# Designing a minibinder against a bacterial HAD hydrolase

A tryptophan, with a proline and a phenylalanine one helical turn away, marks the site on our target, a bacterial family IA HAD hydrolase.

Target sequence: MSYRLAIFDFDGTLADSWPFFLSVFNDIADQHGFRRVDAEQAERLRHYGPRDVMRHVGMPAWKLPFASRSFIDRMRAVTGAGRIPLFDGIGPILRELDRAGVRLAVVSSNAEENVRAVLGPELAALMRQYECGMSIFGKAARIRKVVRLASTPPSQALYVGDQTTDADAARRAGIGFGAVSWGYAPIETLRRVAPEREFGAPADLLSLARR

Starting 68-residue binder: EKVSKKYRMELEKVFDKFFDDDGDDHDFDDESMKKFMKSLHKVLKEHGLEEFADHGLAFLMFLMQFFQ

All structures and binding outcomes here are computer predictions, not measurements. Each trial changes the best binder so far, called the parent.

## Trial 1: E51V and F52Y

In binder helix 3, Glu51 forms a salt bridge with target Arg69, and Phe52 lies against target Pro65, Phe66 and Arg69. Predicted binding is essentially unchanged, so the parent stays. Tyrosine preserves the ring's contacts, while valine gives up the bridge, which appears dispensable.

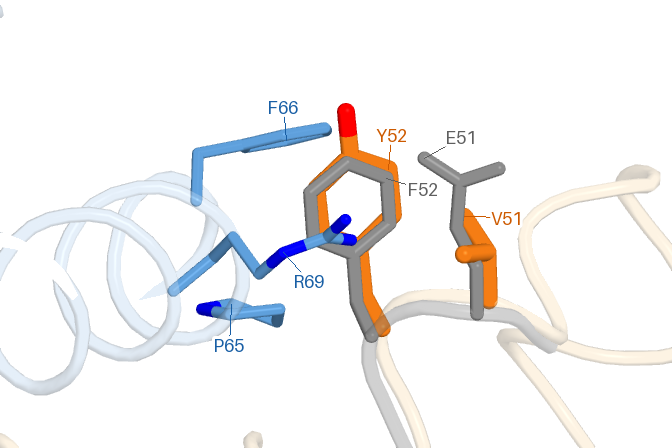
F52Y and E51V beside target Pro65, Phe66 and Arg69, with old side chains gray, new ones orange and target residues blue. Throughout, dashed lines are the polar contacts of just the one model drawn; a bond that most other predictions lack is treated as absent in the text.

## Trial 2: R8E, E12D and G56I

In binder helix 1, Arg8 touches target Trp62, and Glu12 hydrogen-bonds to the backbone of target Ala61 and Trp62. Binder Gly56 hydrogen-bonds to target Ser68. The variant is a weaker predicted binder and is dropped. The binder's Glu8 still touches Trp62 and its Ile56 meets target Leu64 and Pro65, but its Asp12 turns to target Arg51. Lost hydrogen bonds around Trp62 may contribute.

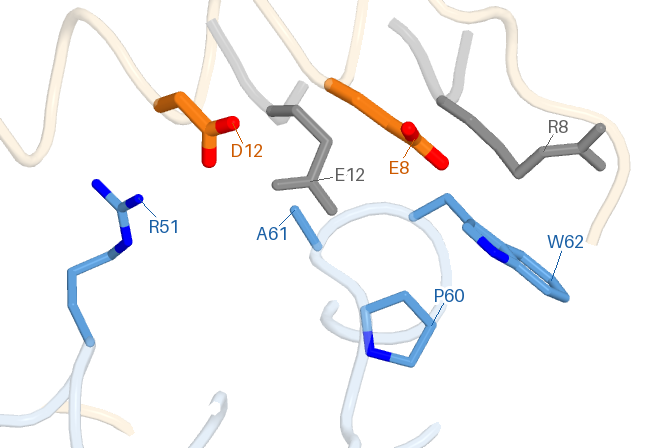
E12D and R8E near target Arg51, Ala61 and Trp62.

## Trial 3: H55D and Q65E

In binder helix 3, His55 contacts target Ser68 and Ile72, while Gln65 grazes target Ser109, Gln163 and Tyr184. The variant is predicted to hold the target more tightly and becomes the parent. Binder Asp55 gains a salt bridge with target Arg69, and binder Glu65 hydrogen-bonds to Ser109. Either new polar pairing could explain the gain.

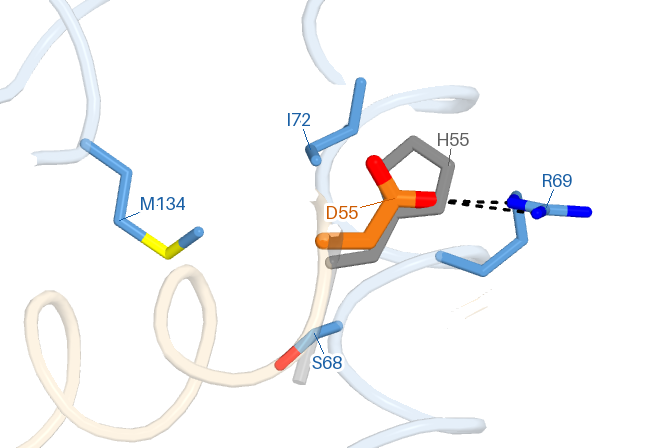
H55D among target Ser68, Arg69, Ile72 and Met134.

## Trial 4: L11M and D25S

Binder Leu11 rests on target Trp62 and Pro65; binder Asp25, in a loop, has no lasting partner. Predicted binding is unchanged, and the parent stays. Methionine keeps the Trp62 contact, probably because it is similarly large and nonpolar, and serine remains unengaged.

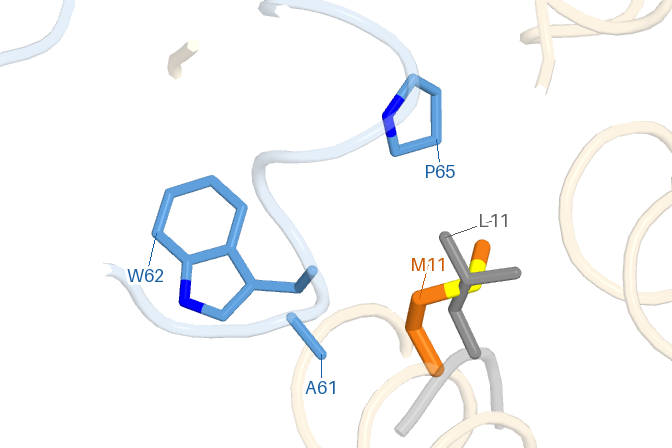
L11M beside target Ala61, Trp62 and Pro65.

## Trial 5: L11V and F59Y

Binder Leu11 touches target Trp62 and Pro65, while binder Phe59 fills a hydrophobic pocket including target Phe25, Met59, Leu64 and Phe71. The variant is a weaker predicted binder and is rejected. The pose shifts: valine touches target Ala61 and Trp62, and tyrosine hydrogen-bonds to target Asn110. Its hydroxyl may be unwelcome in the original pocket.

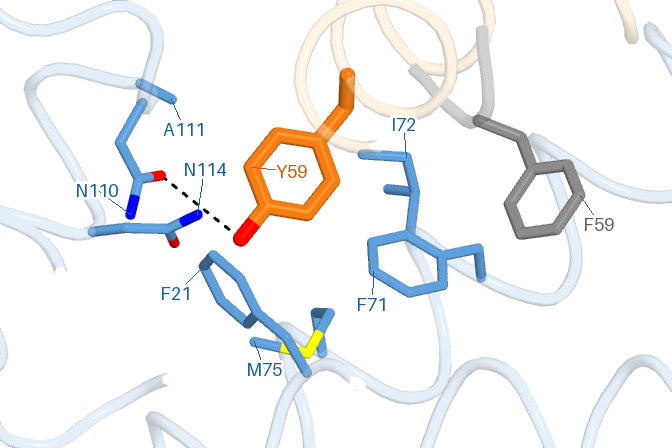
F59Y near target Phe71, Ile72, Met75 and Asn110, with the parent overlaid on the new pose.

## Trial 6: E12P and F59G

Binder Glu12 bonds to the target backbone, and binder Phe59 occupies the pocket. The variant is predicted to hold on far more loosely and is discarded. Proline loses the hydrogen bonds, and glycine leaves almost nothing to fill the pocket. Both residues also tend to destabilize helices.

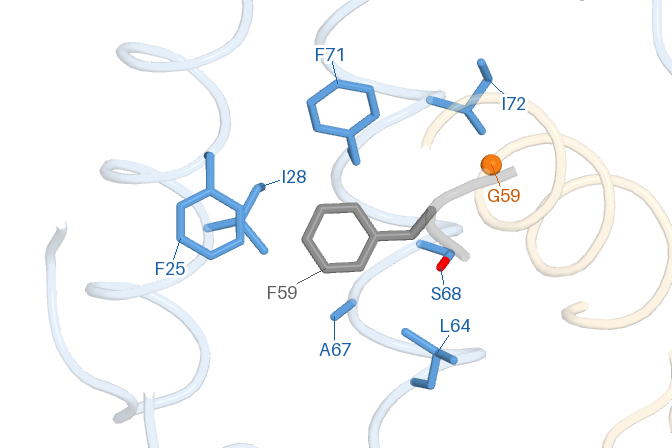
F59G near target Phe25, Leu64, Ser68 and Phe71.

## Trial 7: F59L and F66L

Besides the pocket residue Phe59, this trial replaces binder Phe66, which contacts target Trp18, Phe21 and Leu22. Predicted binding weakens, so the parent stays. Leucine loses target Phe25 at position 59, and Phe21 and Leu22 at position 66. Nonpolar character alone seems insufficient in at least one of these places.

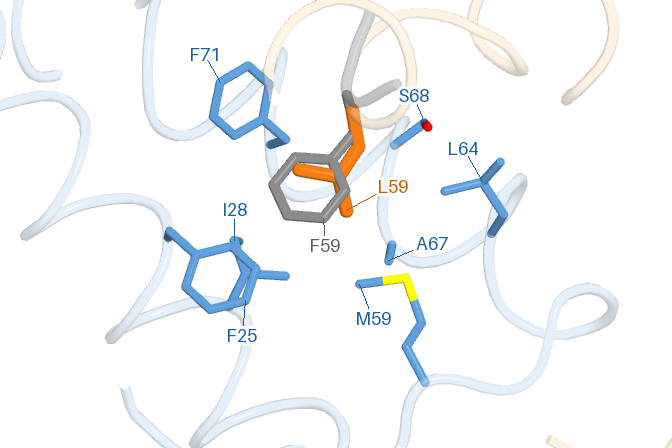
F59L among target Phe25, Met59, Leu64 and Phe71.

## Trial 8: D22A, F52Y and G56V

Binder Asp22 has no stable contact, binder Phe52 lies on target Pro65, Phe66 and Arg69, and binder Gly56 now only brushes target Ser68 and Met134. The variant is a stronger predicted binder, and all three changes carry forward. Tyrosine keeps the ring's partners, alanine makes no contact, and valine adds nonpolar packing against Pro65. That packing is a plausible cause, but it is not isolated, and isoleucine also reaches Pro65 in the weaker variant of trial 2.

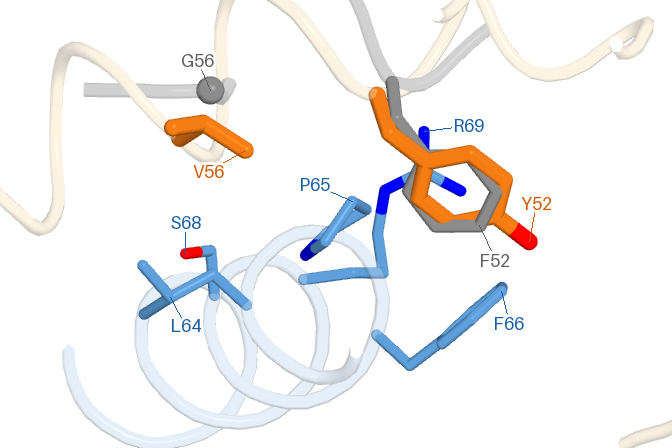
F52Y and G56V around target Pro65, Phe66 and Arg69.

## Trial 9: L11D and D20E

Binder Leu11 covers target Trp62 and Pro65, and binder Asp20 pairs with target Arg51. The variant is predicted to grip far more loosely and is dropped. The new aspartate finds no partner, and the glutamate scarcely reaches Arg51. A charge probably suits the nonpolar patch poorly, though the lost salt bridge may also matter.

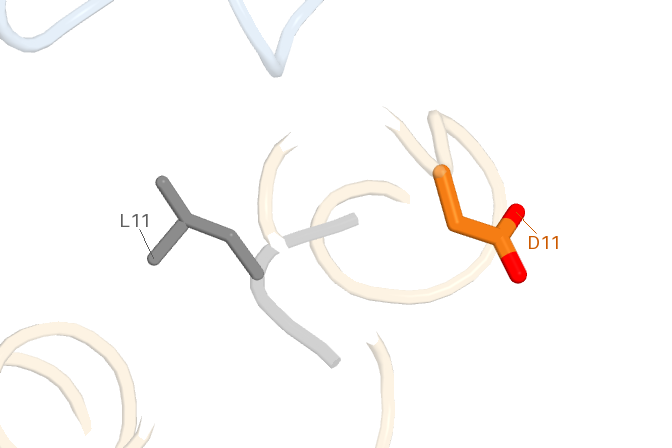
L11D with the parent overlaid on the new pose and no target residue close enough to draw.

## Trial 10: M37F and L63K

Met37, in binder helix 2, skims target Ile136, while binder Leu63 nestles against target Phe25, Pro50 and Met54. Predicted binding weakens greatly, and the parent stays. The variant cannot be placed reliably, so its contacts are unknown. Burying lysine's charge would be costly, but the bulky phenylalanine could share the blame.

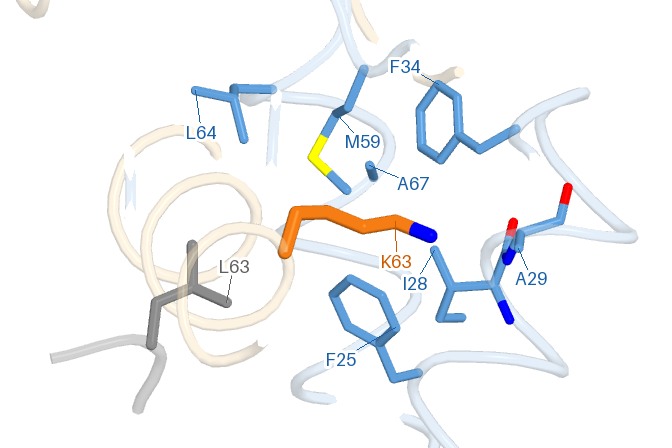
L63K near target Phe25, Met59 and Leu64, with the variant overlaid on the parent's pose.

## Trial 11: E12T and F59Q

Binder Glu12 again bonds to the backbone of target Ala61 and Trp62, and binder Phe59 fills the pocket. The variant is a weaker predicted binder and is set aside. Threonine loses the hydrogen bonds, and glutamine retains only target Ser68 and Phe71. A polar amide is probably a poor substitute for the ring.

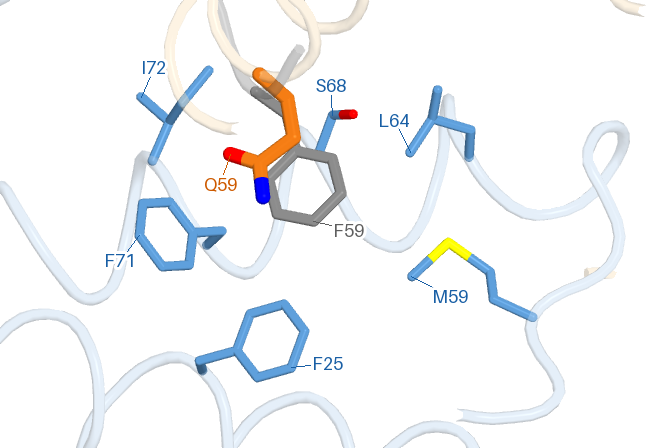
F59Q near target Phe25, Leu64, Ser68 and Phe71.

## Trial 12: E1I and E12F

The binder's terminal Glu1 touches target Phe66, and its Glu12 bonds to the target backbone. The variant is predicted to hold about as tightly as the parent, which stays. Both replacements make only glancing contact, so the hydrogen bonds from position 12 appear optional.

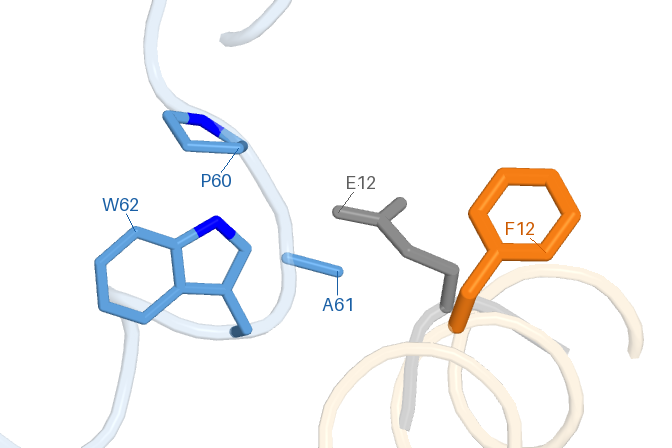
E12F near target Pro60, Ala61 and Trp62.

## Trial 13: E12D and D30E

Binder Glu12 contacts target Ala61 and Trp62; binder Asp30 touches target Phe137 and hydrogen-bonds to the backbone of target Gly138. Predicted binding is unchanged, and the parent stays. Both positions lose their hydrogen bonds, although the Phe137 contact survives. This suggests that E12D alone does not explain trial 2.

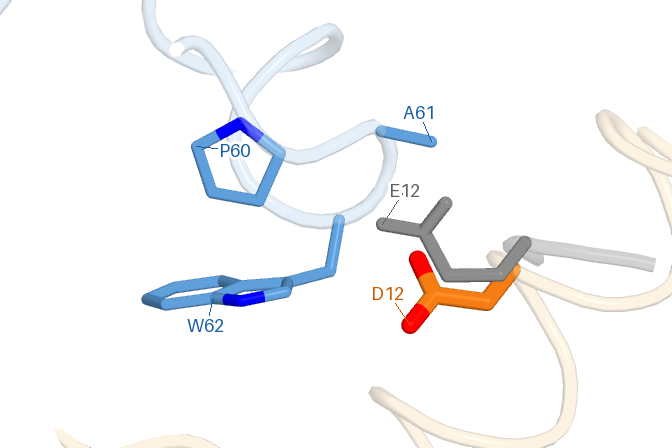
E12D near target Pro60, Ala61 and Trp62.

## Trial 14: F15V and M64V

Binder Phe15 rests on target Ala61 and Leu64, while binder Met64 grazes target Pro50. The variant is no different in predicted binding and is not adopted. The valines retain these contacts, so a small nonpolar side chain seems sufficient at both positions.

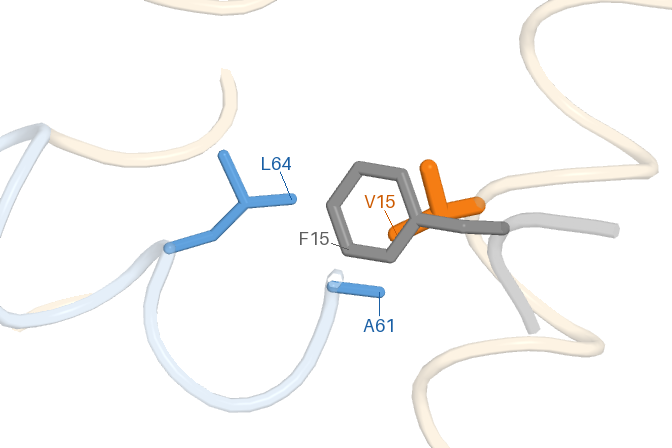
F15V beside target Ala61 and Leu64.

## Trial 15: E1D, L57R and Q68N

The binder's Glu1 touches target Phe66, its Leu57 touches target Met134, and its Gln68 hydrogen-bonds to target Arg46, Gln163 and Thr165. The variant is predicted to hold about as tightly, so the parent stays. Aspartate and arginine make little contact, and asparagine keeps only the backbone bond to Arg46. The lost contacts appear peripheral.

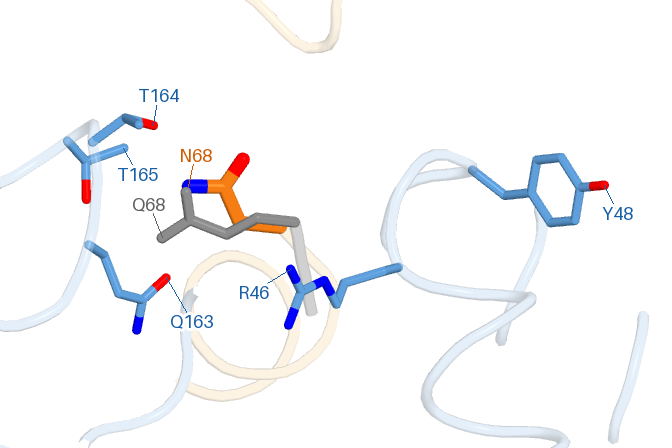
Q68N near target Arg46, Gln163 and Thr165.

## Trial 16: L44M, A58N and E65R

Binder Leu44 brushes target Pro65, and binder Ala58 contacts target Ile72 and Met134. Binder Glu65 now pairs with target Lys139, close to target Asp9 and Asp162. Predicted binding weakens, and the changes are dropped. Methionine meets Pro65 and asparagine keeps alanine's partners, but arginine lies against target Trp18 without pairing with either aspartate. Losing the Lys139 bridge may be the cost.

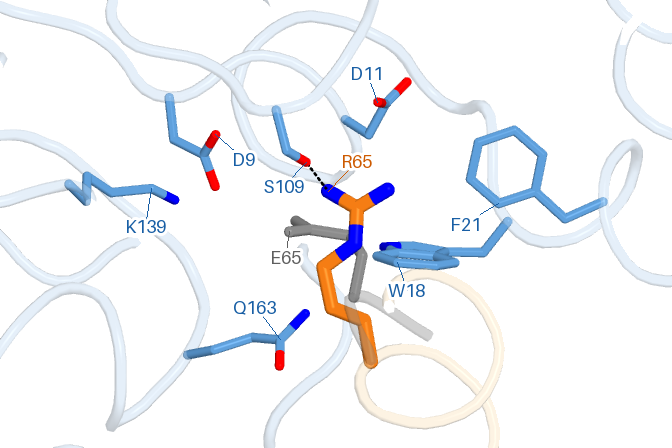
E65R near target Asp9, Trp18 and Lys139.

## Trial 17: L49A, E51F and L63V

The binder's Leu49 touches target Phe66, its Glu51 pairs with target Arg69, and its Leu63 contacts target Phe25, Pro50 and Met54. The variant is a much weaker predicted binder and is rejected. Alanine loses contact, phenylalanine rests on Arg69, and valine only grazes target Val53. Since trial 1 tolerates losing the Glu51 bridge, the shortened leucines are likelier causes.

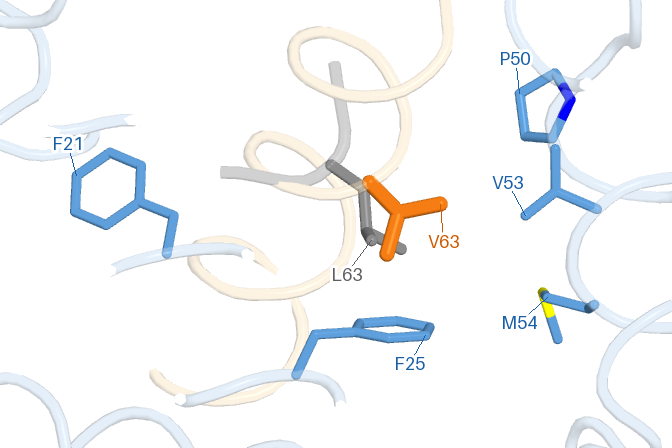
L63V near target Phe25, Pro50, Val53 and Met54.

## What the target wants from a binder

The best design comes from trial 8 and carries D22A, F52Y, H55D, G56V and Q65E. It is predicted to bind better than the start, with a confidently modelled interface.

Final binder: EKVSKKYRMELEKVFDKFFDDAGDDHDFDDESMKKFMKSLHKVLKEHGLEEYADDVLAFLMFLMEFFQ

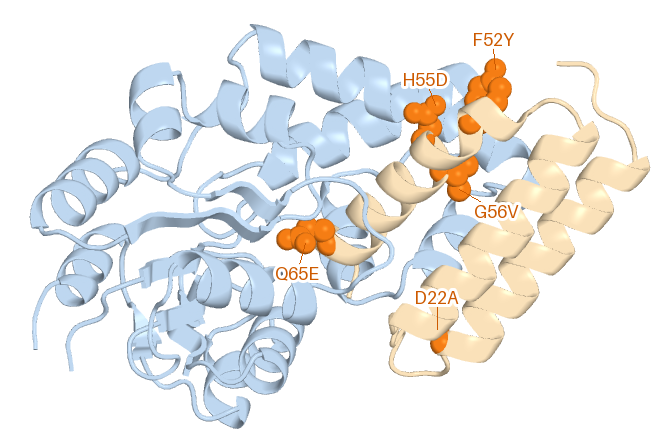
The final complex, with the target pale blue, the binder pale orange and changed side chains as orange spheres.

The predictions favor a hydrophobic core on binder helix 3: Phe59 and Leu63 against target Phe25 and its neighbors, with binder Phe62 and Phe66 alongside. Around target Trp62 and Pro65, they favor leucine or methionine at binder position 11, an aromatic ring at 52 and valine at 56. Acids at binder positions 55 and 65 complement target Arg69 and Lys139. Binder positions 1, 12 and 15 are more forgiving.

Because changes come in groups, each preference is an inference. With that caution, the predictions argue against shrinking or adding polarity to binder residues 59 and 63, placing a charge at 11, or reversing the charge at 65.